Minibinder design against a meta-cleavage enzyme subunit

The target was a subunit of a meta-cleavage enzyme from Pseudomonadota, or possibly one domain of it.

Target sequence: MARYEVDRLIQDMSKKEGLIGRVIDTPSDVFEEYGLTPPERTALLEGTPQALASIGVHPILQMHYLMYKNPEMATHVSIKDYSDMLKGGA

Starting binder sequence: SNLSEEEAYVILFEVMAQALKNELKGYEKIFEKVAKRHGLSPGERKSIYSLFKSSLPFLRQVVKYRKKQ

Backbone model:
Amino acid sequence: MARYEVDRLIQDMSKKEGLIGRVIDTPSDVFEEYGLTPPERTALLEGTPQALASIGVHPILQMHYLMYKNPEMATHVSIKDYSDMLKGGA
Amino acid sequence: SNLSEEEAYVILFEVMAQALKNELKGYEKIFEKVAKRHGLSPGERKSIYSLFKSSLPFLRQVVKYRKKQ
């Protein structure tokens, strides 16, 4: 499970106008504002499913982050450490 | 057909990407076409469509950002 600060940043990208652009254009300022650790910043900058999973990012949040950051990699979202979100899909 | 969780997320992302290309216009029909192409069962369609709908707030922000570029 990712730290609250990491999850909050990715969730805020869906809520706060302009935050997507700030993460793309000036990521260090955003990461500092959210108090992210060096491993978390490295994973978000790398922007691969495996890197995001390494800091515990939930699969849905991986998809959200990757949709803009690295869309070709989002089809390989890592679900290894999470409950199956589609089990109740009936 | 039996759908693995990884396959379900790949399909979900495909719908999100295709819907974004059209600025989310007609996303219901886009989902229907993708679901038909993958032969999804009614339960799989319901589950994946629910997840897609929960992502709409994020996708709307992406559309907004792209229009300001």
């Amino acid at each position: 499970m990712a730290r609250y600060e990491v999850d909050r940043l990715i969730q805020d990208m869906s809520k706060k106008e302009g935050l997507i652009g700030r993460v793309i254009d000036t990521p260090s300022d955003v990461f500092e504002e959210y108090g992210l650790t060096p491993p978390e910043r490295t994973a978000l900058l790398e922007g691969t499913p495996q890197a995001l999973a390494s800091i515990g990012v939930h699969p849905i949040l991986q998809m959200h982050y990757l949709m803009y950051k690295n869309p070709e990699m989002a089809t390989h979202v890592s679900i290894k450490d999470y409950s199956d979100m589609l089990k109740g899909g009936a | 057909s039996n759908l693995s969780e990884e396959e379900a997320y790949v399909i979900l992302f495909e719908v999100m990407a295709q819907a974004l290309k059209n600025e989310l216009k007609g996303y219901e029909k886009i989902f229907e076409k993708v679901a038909k192409r993958h032969g999804l069962s009614p339960g799989e369609r319901k589950s994946i469509y629910s997840l897609f709908k929960s992502s709409l707030p994020f996708l709307r922000q992406v559309v907004k950002y792209r229009k300001k570029q």

All structures and binding outcomes described here were computed, and none was measured.

1. The K46R edit exchanged one positive side chain for another on binder helix 3, where K46 had no lasting contact with the target. The sequence containing it was predicted to bind about as tightly as the starting design, which remained the current lead. The variant could not be placed reliably on the target, but a similar result seemed reasonable for a conservative change outside the contact surface.

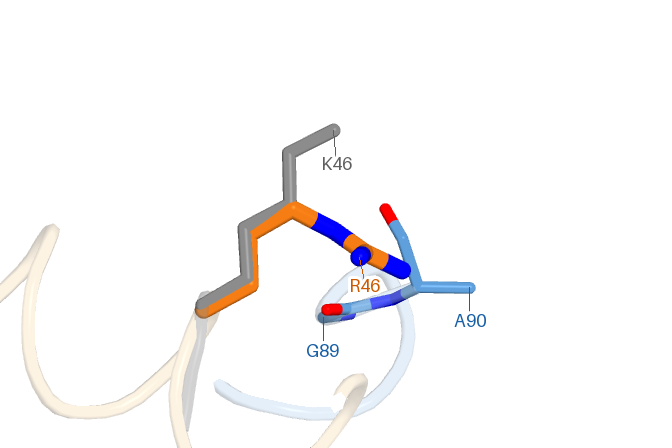
K46R is overlaid on the earlier design's pose near target G89 and A90, with the old side chain in gray, the new one in orange and target residues in blue. These views use one predicted model apiece and draw its polar contacts as dashes; some don't hold up in repeat predictions, and the text doesn't count them.

2. The F58D edit put an acidic residue on binder helix 3 in place of a ring that lay against target S14, H64 and M67. Its predicted effect on binding was unfavorable, and it was dropped. No dependable model of the complex emerged. Aspartate is costly to remove from water, so a charge probably suited this partly hydrophobic patch poorly.

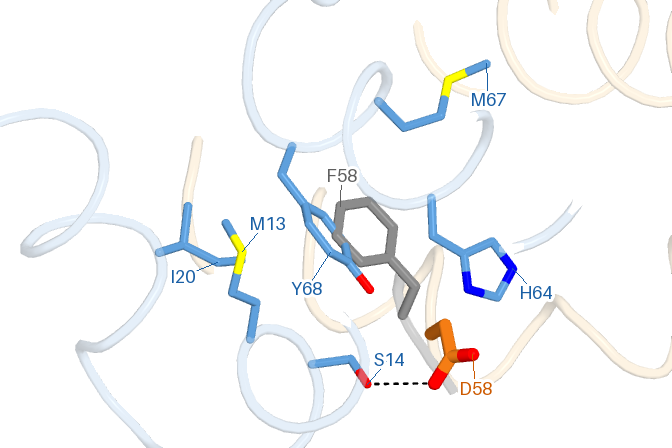
F58D is shown with target M13, S14, I20, H64, M67 and Y68.

3. The F58Y+V62F+Y65T variant changed three residues of binder helix 3. F58 had touched target S14, H64 and M67, V62 had met target Y68, and Y65 had covered target I20, G21 and I24. In predicted binding, the variant was impaired, and the current lead stood. Its position on the target was uncertain. Added bulk at 58 and 62 or the loss of the ring at 65 could have been responsible, but this variant could not separate them.

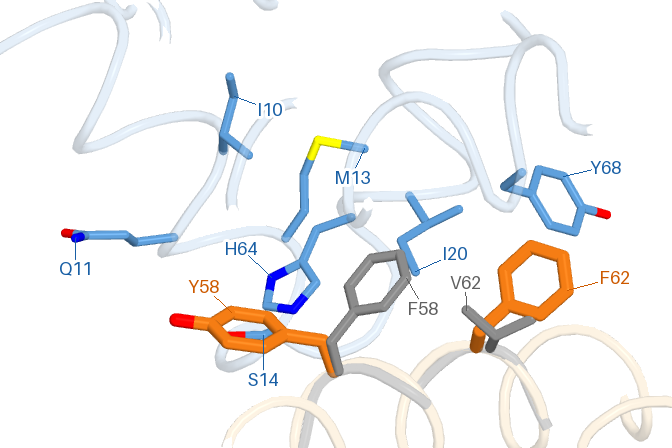
F58Y and V62F are overlaid on the earlier design's pose, with target residues including S14, I20, H64 and Y68.

4. The R66L edit made a charged position on binder helix 3 hydrophobic, at a site where the arginine had no steady partner on the target. The prediction was that a binder taking on R66L would engage the target less well, so it was not kept. With no trustworthy placement of the variant and no known contact to lose, the decline went unexplained.

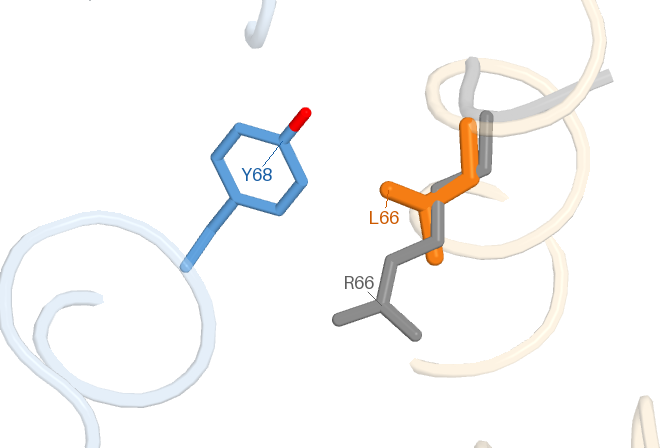
R66L is overlaid on the earlier design's pose beside target Y68.

5. The V10A+A17S+L20V variant altered binder helix 1. V10 had made no regular target contact, A17 had grazed target M67, and L20 had rested against that same methionine. The sequence containing these edits was predicted to bind more tightly and became the current lead. Binder A10 now met target I79 and Y82, S17 brushed target M67 and A74, and V20 kept only light contact with M67. On helix 3, binder L59 also came to lie against target M67. Smaller side chains at 10 and 20 may have let the helices settle better onto the target, although no single edit could be credited.

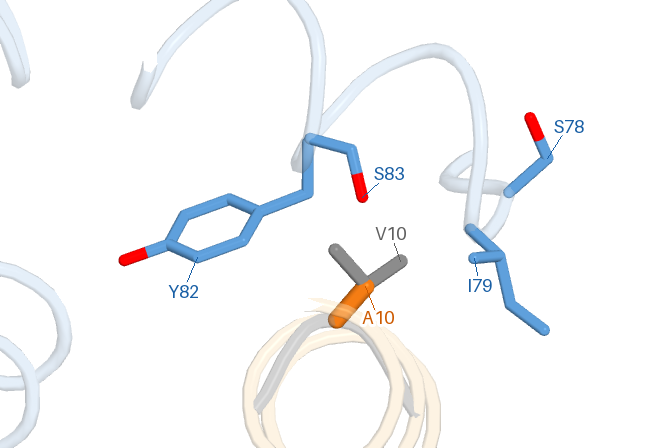
V10A is shown with target S78, I79, Y82 and S83, with the old binder overlaid on the new pose.

6. The M16L edit introduced a branched side chain on binder helix 1, where M16 touched target M63 and M67 in the current lead. It had essentially no effect on computed binding and was not carried forward. L16 kept the contact with target M63 but lost M67, and the binder shifted its position. The site appeared to tolerate either hydrophobic residue.

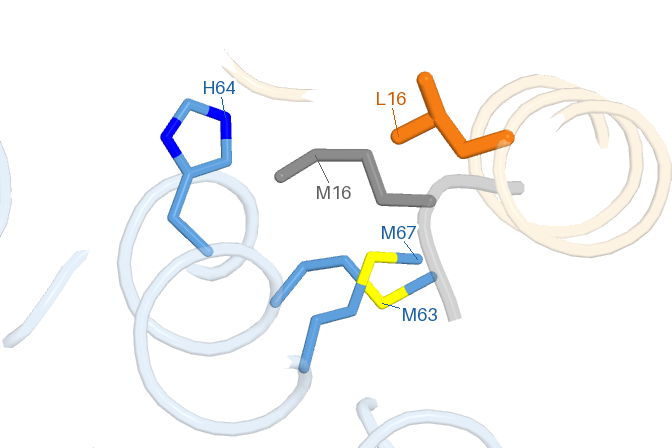
M16L is shown with target M63, H64 and M67.

7. The F58A edit cut a ring on binder helix 3 back to a methyl group, where F58 had been lying against target S14 and H64. Binding-wise, the variant was predicted to be greatly improved, and it became the current lead. A58 touched target H64 and Y68. On helix 1, binder Y9 gained target L86, while binder F13 lost target V77. The ring had probably been too large for a close fit, and alanine could relieve that crowding without the charge that aspartate had brought.

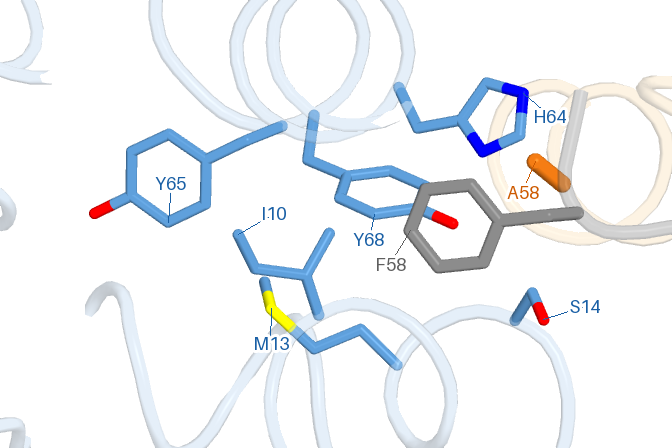
F58A is shown with target residues including S14, H64 and Y68.

8. The G43L edit added a hydrophobic side chain to binder helix 3 at a glycine with no persistent target contact. With this edit, engagement with the target was expected to stay about the same, and the current lead was retained. L43 found no steady partner either, which probably explained why the extra hydrophobic surface brought no benefit.

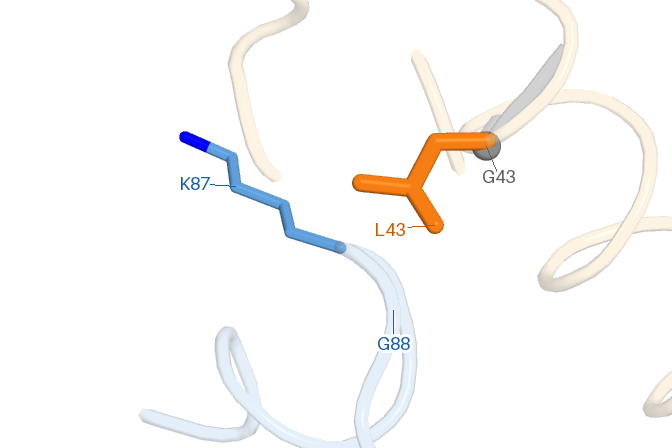
G43L is shown with target K87 and G88.

9. The A58Y edit returned an aromatic ring to binder helix 3, where alanine sat against target H64 and Y68. The sequence containing it was predicted to bind far more loosely and was set aside. Y58 contacted target S14 and H64 and made a backbone hydrogen bond to target Y68, but these interactions did not compensate. As a single edit, it supported the inference that position 58 needed a small side chain.

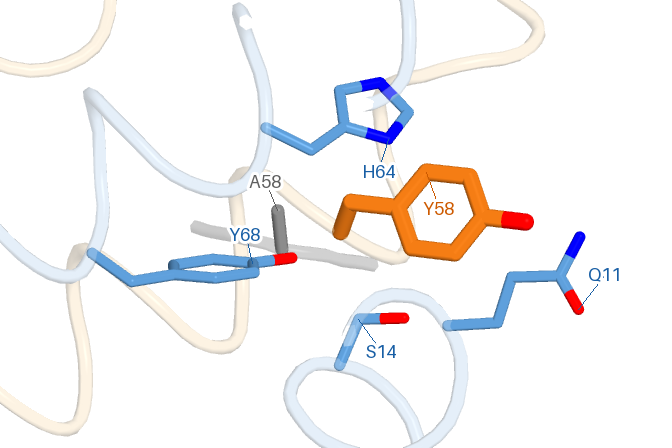
A58Y is shown with target Q11, S14, H64 and Y68.

10. The Y65T edit shortened the residue on binder helix 3 that covered target I20, G21 and I24. The change was computed to be unfavorable for binding, and tyrosine stayed. T65 only just reached target I20. A glycine between two isoleucines on a helix face offers a shallow hydrophobic hollow, which a flat ring could probably fill much better than a short, polar threonine.

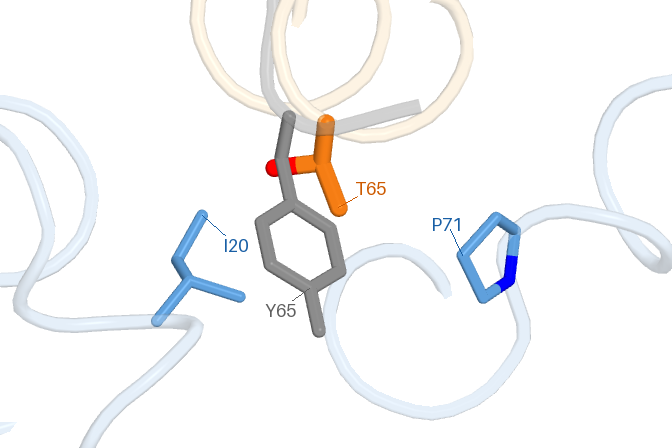
Y65T is shown with target I20 and P71, with the old binder overlaid on the new pose.

11. The F13T+A58W+K64G variant changed both contacting helices of the binder. On helix 1, F13 had touched target M67, P71 and A74. On helix 3, A58 had met target H64 and Y68, and K64 had formed a salt bridge with target E17. In modelled binding, the variant was severely impaired, and it was discarded. Its contacts could not be assigned with confidence. Lost hydrophobic surface at 13, crowding at 58, and a helix-weakening glycine in place of the salt bridge were all plausible causes.

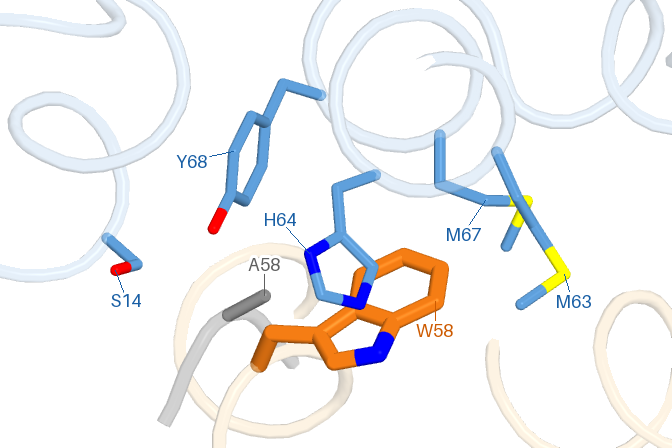
A58W is shown with target S14, M63, H64, M67 and Y68.

12. The F13M edit put a flexible chain on binder helix 1 in place of the ring that touched target M67, P71 and A74. A binder taking on F13M was predicted to show enhanced engagement, and this variant became the current lead. Binder M13 lay against target M63 and M67, giving up P71 and A74. Methionine stays hydrophobic while bending more freely than phenylalanine, which may have helped it fit against the two target methionines.

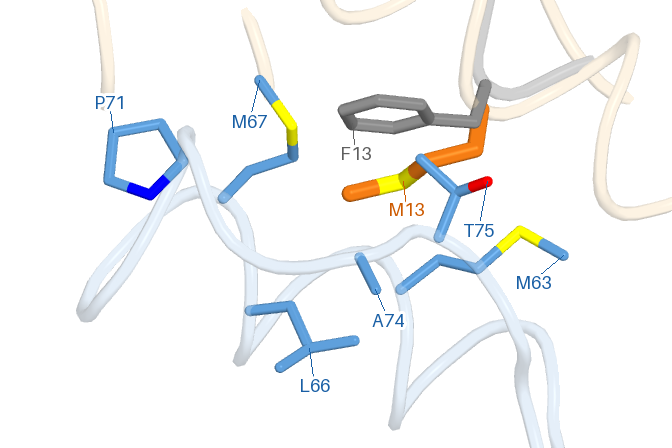
F13M is shown with target M63, L66, M67, P71, A74 and T75.

13. The M13W+A58M+L59A variant enlarged two binder residues and trimmed a third. M13 on helix 1 had contacted target M63 and M67, while on helix 3 A58 had met target H64 and Y68 and L59 had met target M67. The sequence containing these edits was predicted to bind much more loosely and was not kept. W13 reached target M63, L66, M67 and M73, with a hydrogen bond to the M73 backbone, and M58 touched target H64, M67 and Y68. A59 had no steady contact, binder E5 lost target S83, and binder L51 lost target L86. The larger residues may have gained local contacts at the expense of the overall fit, though removing the leucine could also have mattered.

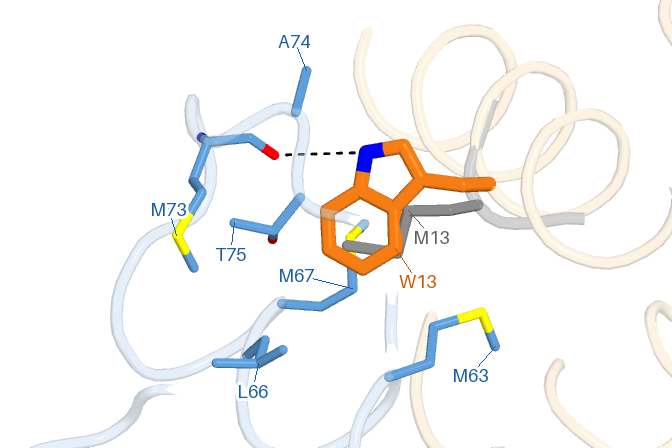
M13W is shown with target M63, L66, M67, M73, A74 and T75.

14. The K64A edit removed the positive charge on binder helix 3 that paired with target E17. Its predicted effect on binding was strongly unfavorable, so lysine stayed. A64 had no stable partner, and the binder moved on the target. Binder E5, A8 and Y9 lost target S83, L86 and I79 respectively, while binder M13 gained target Y82. The salt bridge therefore seemed to help set the orientation of the whole binder.

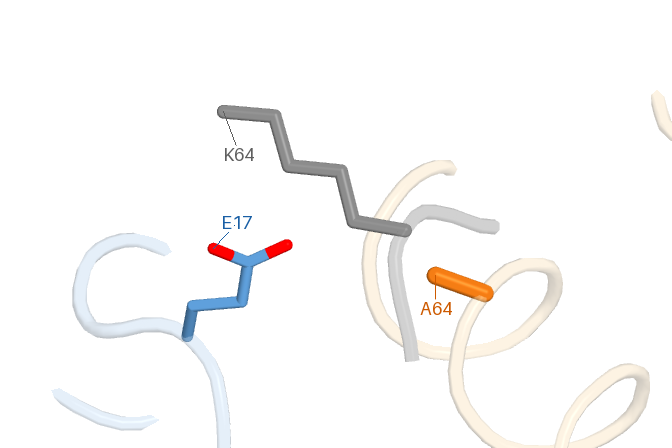
K64A is shown with target E17.

15. The V62I edit added one carbon to a residue on binder helix 3 that rested against target M67 and Y68. Binding-wise, the variant was computed to be greatly impaired, and valine was retained. I62 touched the same two residues, and binder E6 gained target I79, so the contacts did not explain the loss. One possibility was that the site had no room for anything larger than valine.

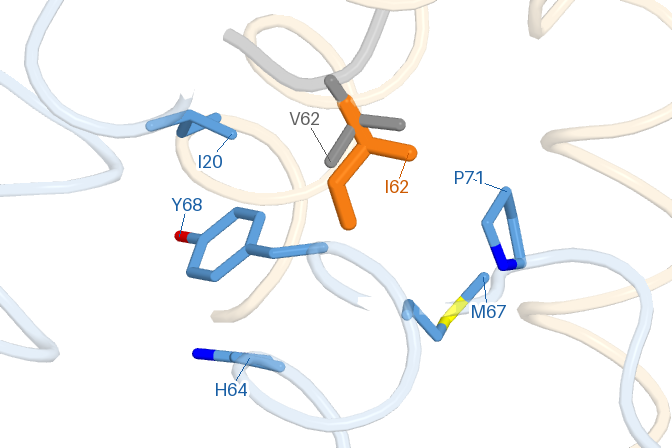
V62I is shown with target I20, H64, M67, Y68 and P71.

16. The L3W+M16Q+Y65L variant changed three parts of the binder. L3, in a loop, had skimmed target K87, M16 on helix 1 had touched target M63, and Y65 on helix 3 had covered target I20, G21 and I24. With these edits, engagement was expected to be much weaker, and the current lead stood. No reliable bound arrangement was found. Losing the ring at 65 had already been costly with threonine, but a polar glutamine beside target M63 or a bulky tryptophan in the loop could also have contributed.

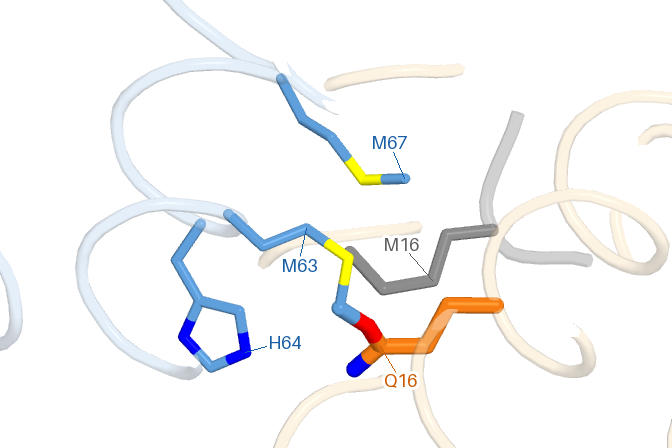
M16Q is shown with target M63, H64 and M67.

17. The I30V edit shortened a residue on binder helix 2 that had no sustained contact with the target. The sequence containing it was predicted to bind with roughly unchanged tightness and was not adopted. V30 also stayed off the interface. Binder E6, A10 and M13 gained target S83, I79 and Y82 respectively, while binder E5, A8 and Y9 lost target S83, L86 and I79. These exchanges along helix 1 apparently balanced out.

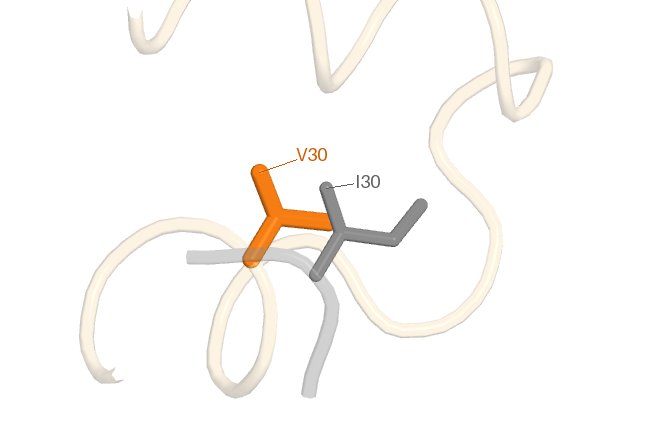
I30V is shown with no target residue near enough to be drawn.

18. The S47L+P57I+Y65N variant altered binder helix 3. S47 had made a hydrogen bond to the backbone of target L86, P57 had lightly touched target S14, and Y65 had lain across target I20, G21 and I24. In predicted binding, the variant was severely impaired, and it was dropped. Its placement was too uncertain to reveal new contacts. Leucine could not supply the serine's side-chain hydrogen bond, and asparagine probably matched the isoleucine patch poorly, but the share of each edit remained unknown.

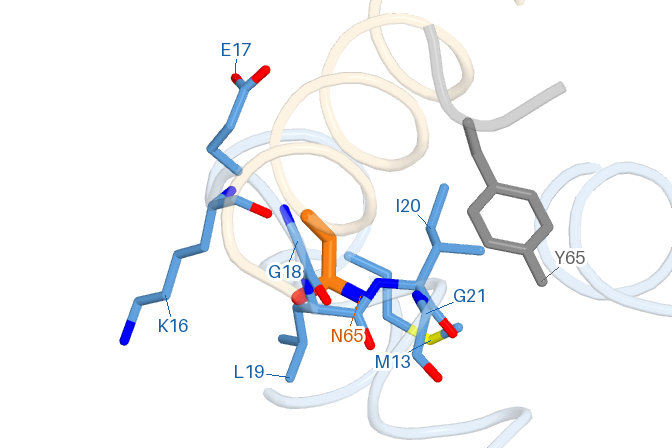
Y65N is overlaid on the earlier design's pose, with target residues including E17, I20 and G21.

The best design overall was variant 12, which carried V10A+F13M+A17S+L20V+F58A. It was predicted to bind far better than the starting design, and its interface was modelled with confidence.

Final binder sequence: SNLSEEEAYAILMEVMSQAVKNELKGYEKIFEKVAKRHGLSPGERKSIYSLFKSSLPALRQVVKYRKKQ

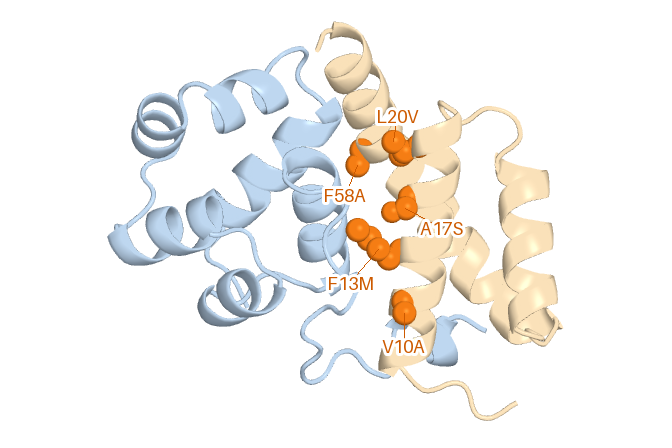
The final complex is shown with the target in pale blue, the binder in pale orange and the side chains that differ from the start as orange spheres.

The predictions favored a binder that laid two helices over the largely hydrophobic surface around target M63, H64, M67 and Y68, with closely matched side-chain sizes. On binder helix 3, single edits gave the clearest preferences: a small alanine at 58 against target H64 and Y68, valine at 62 against target M67 and Y68, a positive lysine at 64 for target E17, and an aromatic tyrosine at 65 over target I20, G21 and I24. In the final model, binder S47 and S55 also made hydrogen bonds to the target's L86 backbone and H64 respectively, and binder L51 and L59 added hydrophobic contact, though none of these four was edited alone.

On binder helix 1, the predictions favored flexible methionine over phenylalanine at 13, against target M63 and M67, and accepted methionine or leucine at 16. Binder A10, S17 and V20 were supported only as a group. Binder Y9, never varied, lay in a broad patch that included target I60, M63, I79 and L86. The changes to avoid were bulk or negative charge at 58, even modest enlargement at 62, loss of the charge at 64, and a short polar residue at 65. Single edits away from the contact surface brought no predicted gain.